# Tuning a minibinder against N-alpha-acetyltransferase 40

The target, N-alpha-acetyltransferase 40 from Pleurocapsales: MTFKDNEILEIATDEKVWLISIKPCDKERDGQFIRELTRENFYDYFTRTIGWNEERHREEPKFPERYLMLFSESDCIGFLSLREQPNGLYLETLQLLQQYRGHGIGMALMRIVEEVARKKAKDRIQLRVFKDNPVQSLYHRIGFKVIEDRGWCILMEKVLKVA

The starting binder, 82 residues long: PEFLKNPEVRELFDEMIAILKAHGVKDNPEEKLAAILQKAKDNPEINEFDVLDAAVREFKVPFTPEDFKIGGRLADAVIALR

In silico complex, binder last:
């Protein structure tokens, strides 16, 4: 991941201005947060579709260099993970603590993902999403389209315009 | 393939082959499934979700949720042999 330390997002809402620091993952510092939030957010989706593997989950993050951690002051509030593909960037996950959702933070993070993709000369972003996950509406709003039904999930893609 | 010597993998593999045949797959399901699993065993960047996606693309059958759970267990068992 080529993202610089200490980049700060400023997100203004009607209620407050959010200042979010973006930092590389440190497996020892961040691993428990990643595992706990992932279990909280996705255990039920997995058990309804392909099953949850606790032993494999305990090993996450296997590739901490793919993760960007999100902080409000000194508190971790979420993270995202990106995997490079030959022509695209794969968003493996984007997660926020519940109280940080619904404030435009997710949309701001997706603009950063697009910037990362452009800096890496990738012409698209892809992600998997569970069919009944309401986050689909966010992805549709920012220009993602469903390109495949994988049965247990759908694959969505946003083709990026050449700058 | 060497991963089929593992008894847990063998049992899940045979179960998945029966599932594929029940869906009407006739063209070398054993060889095709083994090739997908061998790629996952050989490449640490391939995760269990990538294996399931590869199986959907290869066989193009309407897998049920139970089919996916068996496929996921098979993928996990092969990946554990790395």
């Amino acid at each position: 991941m080529t993202f610089k330390d200490n980049e700060i997002l400023e997100i203004a809402t009607d209620e407050k201005v959010w200042l979010i620091s973006i930092k590389p993952c440190d497996k020892e510092r961040d691993g428990q947060f990643i595992r706990e939030l992932t279990r909280e957010n996705f255990y039920d989706y997995f058990t309804r579709t392909i099953g949850w593997n606790e032993e494999r989950h305990r090993e996450e993050p296997k590739f901490p260099e793919r993760y960007l951690m999100l902080f409000s002051e000194s508190d971790c509030i979420g993270f995202l993970s990106l995997r490079e593909q030959p022509n695209g960037l794969y968003l493996e996950t984007l997660q926020l603590l519940q109280q940080y959702r619904g404030h435009g933070i997710g949309m701001a993070l997706m603009r950063i993902v697009e910037e990362v993709a452009r800096k890496k000369a990738k012409d698209r972003i892809q992600l998997r999403v569970f069919k009944d996950n309401p986050v689909q509406s966010l992805y549709h709003r920012i220009g993602f389209k469903v390109i495949e039904d994988r049965g247990w999930c759908i694959l969505m893609e946003k083709v990026l315009k050449v700058a | 393939p060497e991963f089929l010597k593992n008894p847990e993998v063998r049992e899940l593999f045979d179960e998945m082959i029966a599932i594929l045949k029940a869906h009407g797959v006739k063209d070398n399901p054993e060889e095709k499934l083994a090739a997908i699993l061998q790629k996952a065993k050989d490449n640490p960047e391939i995760n269990e979700f990538d294996v399931l996606d590869a199986a959907v693309r290869e066989f193009k059958v309407p897998f049920t949720p139970e089919d996916f759970k068996i496929g996921g267990r098979l993928a996990d068992a092969v990946i554990a042999l790395r």

The site on the target combines a nonpolar patch (Phe46, Ile50 and Trp152) with several arginines (Arg56, Arg66, Arg83, Arg128 and Arg150). The binder meets it with its third and fourth helices and the loop just before the third. All structures and binding effects here are computed rather than measured, and may be mistaken.

Each round makes replacements in the best design so far and is judged against it. Residues belong to the binder unless assigned to the target.

## 1. Asp50→Val and Ala80→Gly

Asp50, in helix 3, forms salt bridges with target Arg83 and Arg128. Ala80, in helix 4, has no regular contact with the target. The predicted verdict on this pair is a greatly impaired binder.

No reliable bound structure emerges. Valine cannot pair with arginine and glycine tends to loosen helices, so either could be responsible.

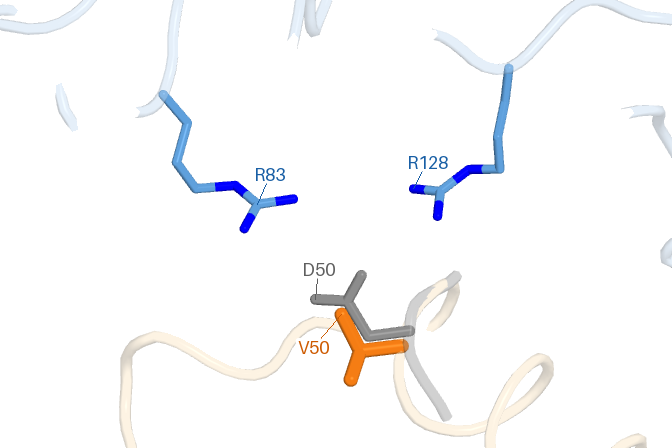
Asp50→Val beside target Arg83 and Arg128, with the old side chain gray, the new one orange and target residues blue. Here and below, any dashes link polar atoms that lie close in one sampled model; some don't hold up in repeat predictions, and the text doesn't count them.

## 2. Ala55→Met and Asp76→Leu

Ala55, in helix 3, does not engage the target. Asp76, in helix 4, lies against target Asn53 and Arg56, hydrogen-bonding to both and forming a salt bridge with the arginine. Together the replacements probably improve binding, and both are carried forward.

Leu76 keeps the packing without the polar bonds, while Met55 gains no lasting contact. These contacts do not explain the gain, and neither replacement can claim it alone.

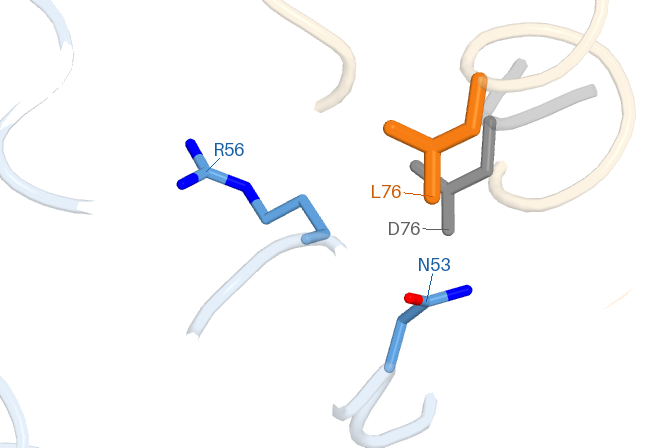
Asp76→Leu with target Asn53 and Arg56.

## 3. Asp53→Gln and Phe68→Leu

Asp53, in helix 3, forms salt bridges with target Arg128 and Arg150 and a hydrogen bond with target Trp152. Phe68, in helix 4, rests on target Ile50, Gly151 and Trp152. Modelled binding by this variant trails far behind that of the best design so far.

Its position on the target is uncertain. A charge and an aromatic ring disappear together, and either loss could matter.

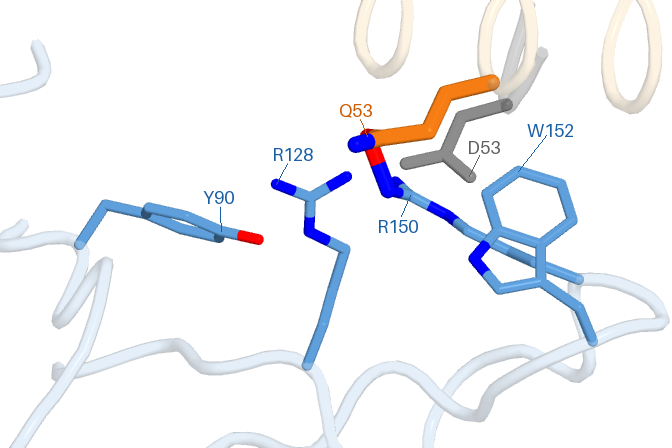
Asp53→Gln with target Arg128, Arg150 and Trp152.

## 4. Asp53→Trp

Here only Asp53 changes, exchanging the carboxylate that links target Arg128, Arg150 and Trp152 for a large ring. Put simply, the binder is expected to stick much less tightly.

Trp53 leans on target Glu148 and Arg150 but makes none of the polar bonds, and Val56 loses its contact with target Arg150. Bulk appears to be no substitute for negative charge here.

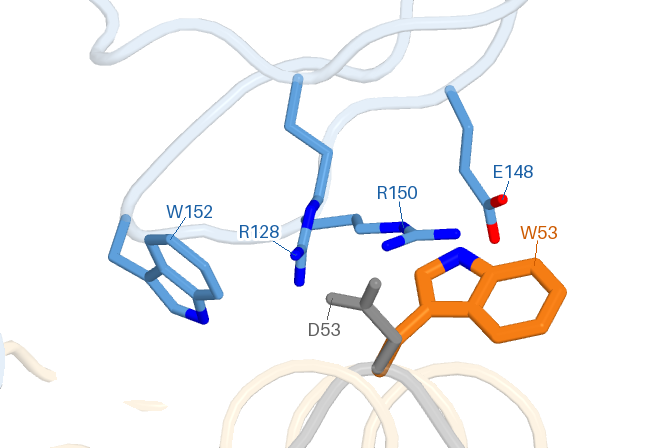
Asp53→Trp among target Arg128, Glu148, Arg150 and Trp152.

## 5. Phe49→Tyr and Arg82→Ser

Phe49, in helix 3, sits on target Phe46, Ile50 and Trp152. Arg82, the last residue, lies near the like charge of target Lys62. The pair has essentially no effect on predicted binding and is not kept.

Tyr49 preserves the ring's contacts and also reaches target Arg56 and Arg128, while Ser82 is out of contact. The site seems to tolerate an added hydroxyl when the six-membered ring remains.

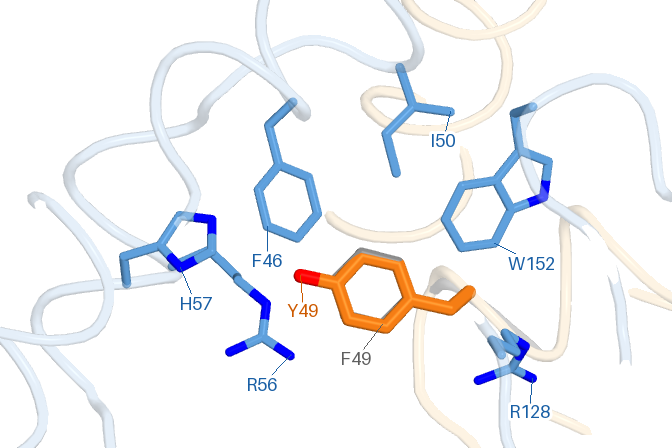
Phe49→Tyr with target Phe46, Ile50, Arg56, Arg128 and Trp152.

## 6. Gly72→Arg

Gly72, in helix 4, has no side chain and no persistent contact with the target. The computed verdict is an improved binder, and Arg72 is carried forward.

The arginine lies against target Ile50 and hydrogen-bonds to the backbone of target Gly51. These additions apparently outweigh its closeness to the positive target Arg56. Replacing glycine may also steady the helix.

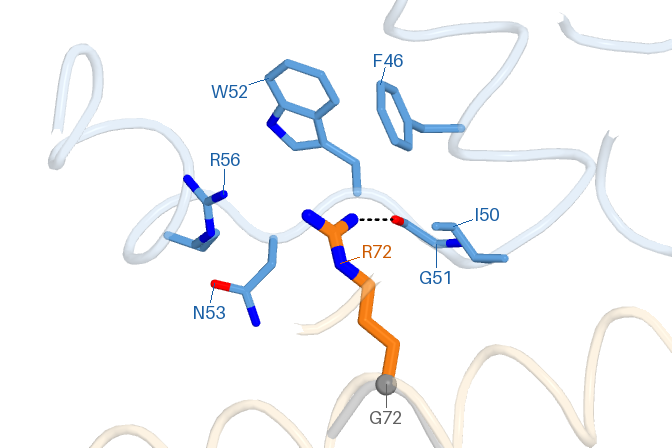
Gly72→Arg with target Ile50, Gly51 and Arg56.

## 7. Glu45→Gln

Glu45, in the loop before helix 3, forms a salt bridge with target Arg66 and a backbone hydrogen bond to target Arg83. The replacement probably makes no difference to predicted binding, so Glu45 stays.

Gln45 retains the backbone bond and hydrogen-bonds to target Arg66. A neutral polar partner seems sufficient for this arginine.

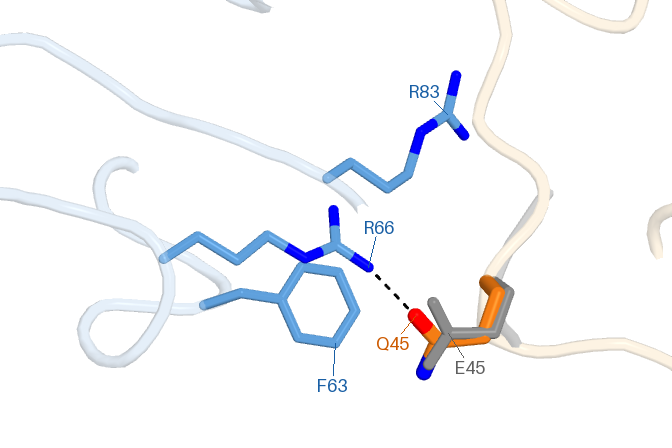
Glu45→Gln with target Arg66 and Arg83.

## 8. Glu45→Leu and Phe49→Lys

Glu45 bonds to target Arg66 and Arg83, and Phe49 covers the target's nonpolar patch. Predicted binding by this variant falls far short of that of the best design so far.

The complex cannot be modelled with confidence. Leucine's side chain cannot hydrogen-bond, and lysine brings positive charge to a greasy surface bordered by arginines. Both are plausible causes.

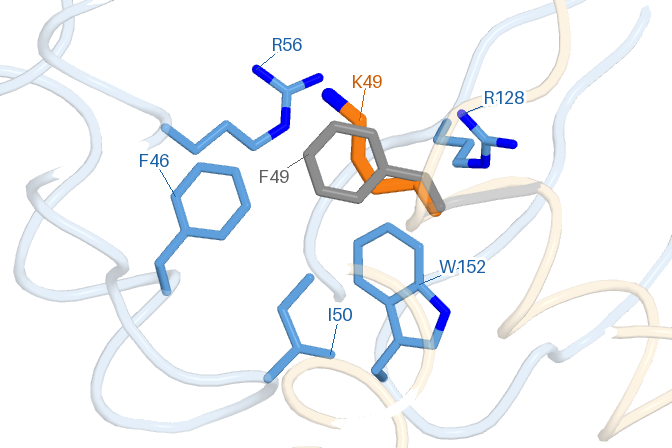
Phe49→Lys with target Phe46, Ile50, Arg56, Arg128 and Trp152.

## 9. Asp53→Ala and Arg57→Ile

Asp53 pairs with target Arg128 and Arg150, while Arg57, a helical turn away, holds its positive charge near that same Arg150. In plain terms, the variant is predicted to hold on far less tightly.

No dependable binding arrangement is found. Any relief from repulsion at position 57 seems unable to offset the loss of the aspartate.

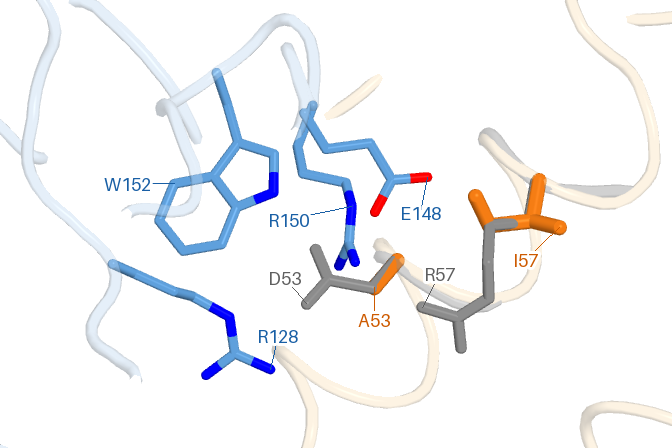
Asp53→Ala and Arg57→Ile laid onto the earlier design's pose, near target Arg128, Arg150 and Trp152.

## 10. Asp53→Ala

This time Arg57 remains, and only the carboxylate facing target Arg128, Arg150 and Trp152 is removed. The replacement weakens predicted binding.

Ala53 still touches target Arg150, but the polar bonds vanish, as does the salt bridge from Asp50 to target Arg128. Phe49 shifts from target Trp152 toward target Arg128. Asp53 thus appears to organize its neighbors. The loss is smaller than in round 9, suggesting that Arg57→Ile added harm there.

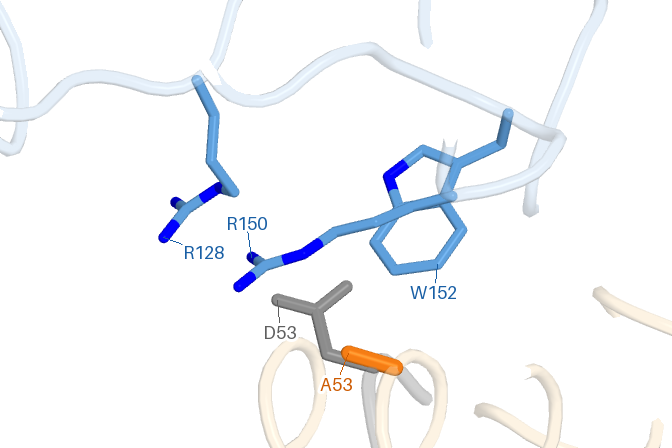
Asp53→Ala with target Arg128, Arg150 and Trp152.

## 11. Phe49→His

The ring of Phe49 spans target Phe46, Ile50 and Trp152. For the histidine variant, the modelled verdict is a severely impaired binder.

His49 keeps target Phe46 and Trp152 but loses target Ile50, and Lys69 no longer bonds to the backbone of target Thr47. Unlike tyrosine, this smaller, more polar ring probably covers too little of the patch.

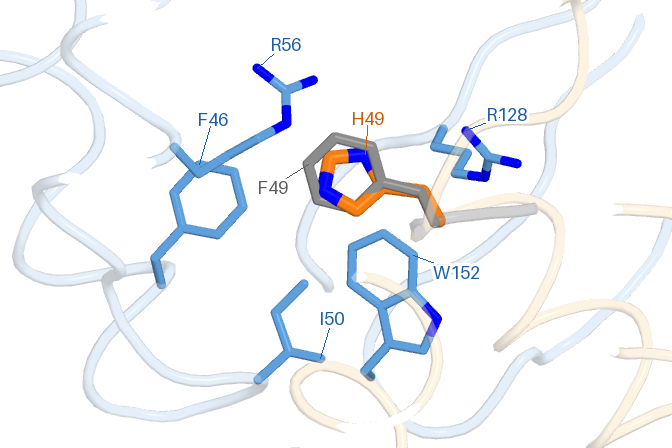
Phe49→His with target Phe46, Ile50 and Trp152.

## 12. Glu48→Gln

Glu48, in helix 3, lies against target Arg56 and forms a salt bridge with it. The replacement probably impairs binding, by a wide computed margin.

Gln48 only grazes the arginine. The swap tolerated at position 45 may be costly here because, with Leu76 and Arg72 in place, Glu48 is the remaining acid paired with target Arg56.

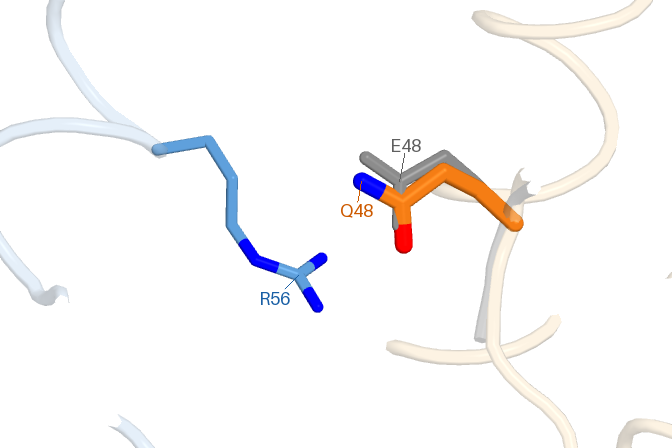
Glu48→Gln beside target Arg56.

## 13. Leu52→Ala and Arg72→Glu

Leu52, in helix 3, and Arg72 both press on target Ile50, and Arg72 also bonds to the backbone of target Gly51. Expected binding by this variant lags far behind that of the best design so far.

No convincing complex is obtained. Alanine offers less nonpolar surface, and glutamate cannot donate the arginine's hydrogen bond. Their separate shares are unknown.

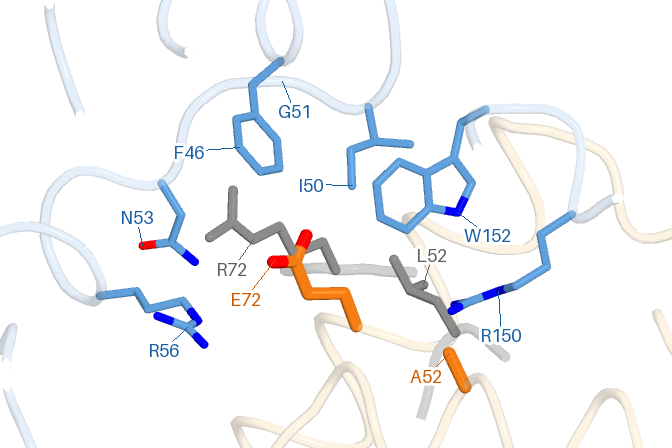
Arg72→Glu and Leu52→Ala around target Ile50, Gly51 and Arg56.

## 14. Glu45→Gln and Asp50→Ile

Glu45 forms a salt bridge with target Arg66, and Asp50 does so with target Arg83 and Arg128. Simply stated, the modelled binder grips much less tightly.

Gln45 hydrogen-bonds to target Arg66 but loses the backbone bond to target Arg83, which Ile50 of the binder scarcely reaches. Since Glu45→Gln alone made no evident difference, the loss of Asp50 is the likely cause.

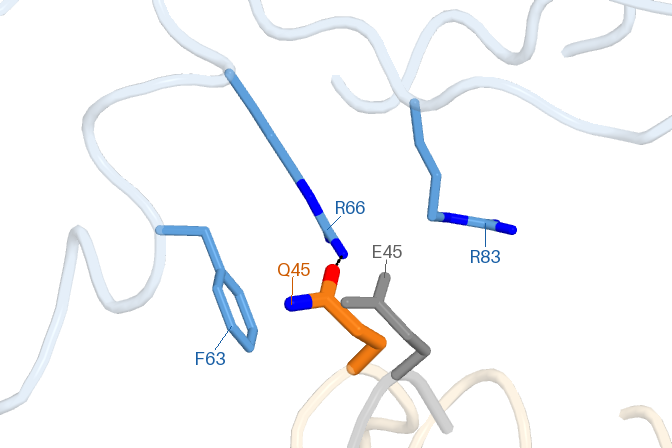
Glu45→Gln with target Arg66 and Arg83.

## 15. Phe49→Trp and Asp53→Trp

Phe49 and Asp53 both meet target Trp152, the first within the nonpolar patch and the second beside target Arg128 and Arg150. The pair sharply weakens predicted binding.

The binder has no well-defined placement. Asp53→Trp was already very costly in round 4, so little can be concluded about Trp49.

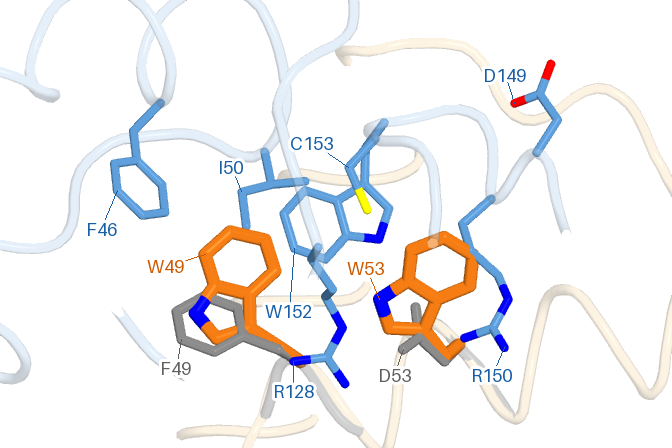
Asp53→Trp and Phe49→Trp laid onto the earlier design's pose, near target Phe46, Ile50, Arg128, Arg150 and Trp152.

## 16. Arg72→Tyr and Ile79→Ala

Arg72 contacts target Ile50 and Gly51, while Ile79, in helix 4, just brushes target Lys62. The predicted verdict is an equivalent binder, and the pair is not adopted.

Tyr72 packs against target Ile50 without the backbone hydrogen bond, and Ala79 is out of contact. Hydrogen bonds from Asp53 and Lys69 lapse, while Phe49 and Leu52 gain packing. These shifts may balance, suggesting that a large ring can also serve at position 72.

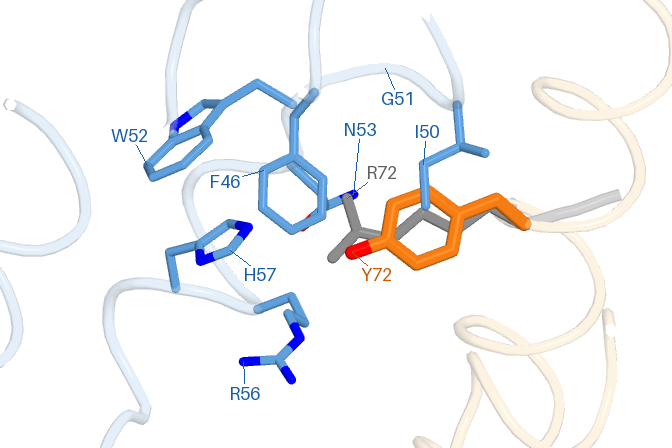
Arg72→Tyr with target Ile50, Gly51 and Arg56.

## 17. Glu15→Gln and Leu76→Asp

Glu15, in helix 1, has no consistent target contact. Leu76 rests on target Asn53 and Arg56, and its replacement restores the starting residue. The pair is predicted to improve binding, and both are carried forward.

Asp76 regains its hydrogen bond to target Asn53, and Arg72 no longer sits close to target Arg56, although Glu48 stops packing on that arginine. Gln15 makes no contact. Aspartate may suit this position better now that Arg72 is present, but neither this round nor round 2 isolates its effect.

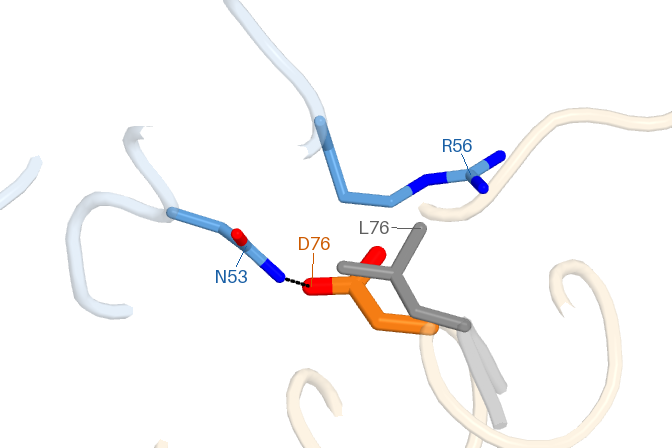
Leu76→Asp with target Asn53 and Arg56.

## 18. Arg72→Asn

Arg72 lies along target Ile50 and bonds to the backbone of target Gly51. Computed binding by the asparagine variant trails that of the best design so far, so Arg72 stays.

Asn72 still touches target Ile50 but bonds to that residue's backbone instead. It probably covers less surface than the larger arginine or tyrosine.

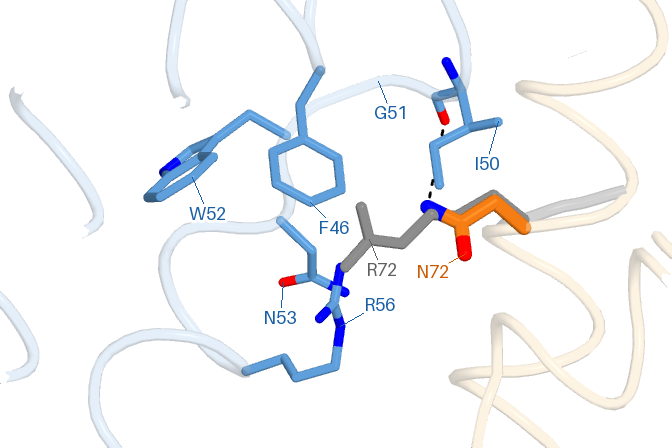
Arg72→Asn with target Ile50 and Gly51.

## What the target wants from a binder

The best design overall comes from round 17 and differs from the start by Glu15→Gln, Ala55→Met and Gly72→Arg. It is predicted to bind far better, with a confidently modelled interface.

Its sequence: PEFLKNPEVRELFDQMIAILKAHGVKDNPEEKLAAILQKAKDNPEINEFDVLDAMVREFKVPFTPEDFKIGRRLADAVIALR

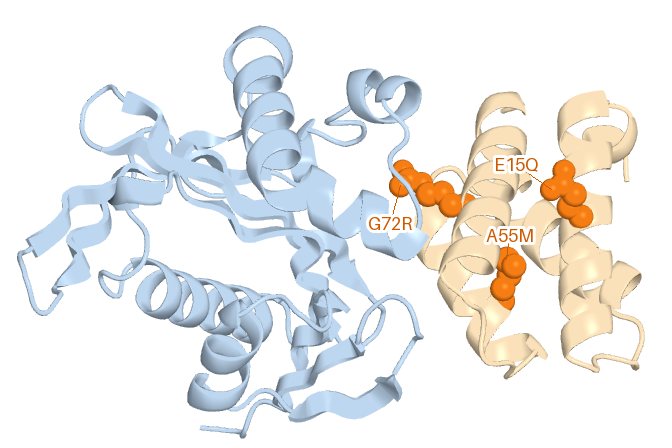
The final complex, with the target pale blue, the binder pale orange and the side chains that differ from the start as orange spheres.

The predictions favor acids facing the target's positive charges: Asp53 at target Arg128 and Arg150, and Asp50 at target Arg83 and Arg128. They also favor Glu48, whose partner in the final model is target Lys62 rather than Arg56. Position 45 accepts glutamate or glutamine. The preference at position 76, where aspartate bonds to target Asn53, is less certain.

On the target's nonpolar patch, they favor phenylalanine or possibly tyrosine at position 49, flanked by Leu52 and Phe68, although those two were changed only alongside other residues. Position 72 does best with a large side chain against target Ile50, and arginine there gives the only gain traceable to a single replacement.

The changes to avoid, by these predictions, are neutralizing positions 48, 50 or 53, putting a small polar ring at 49, and shortening the side chain at 72.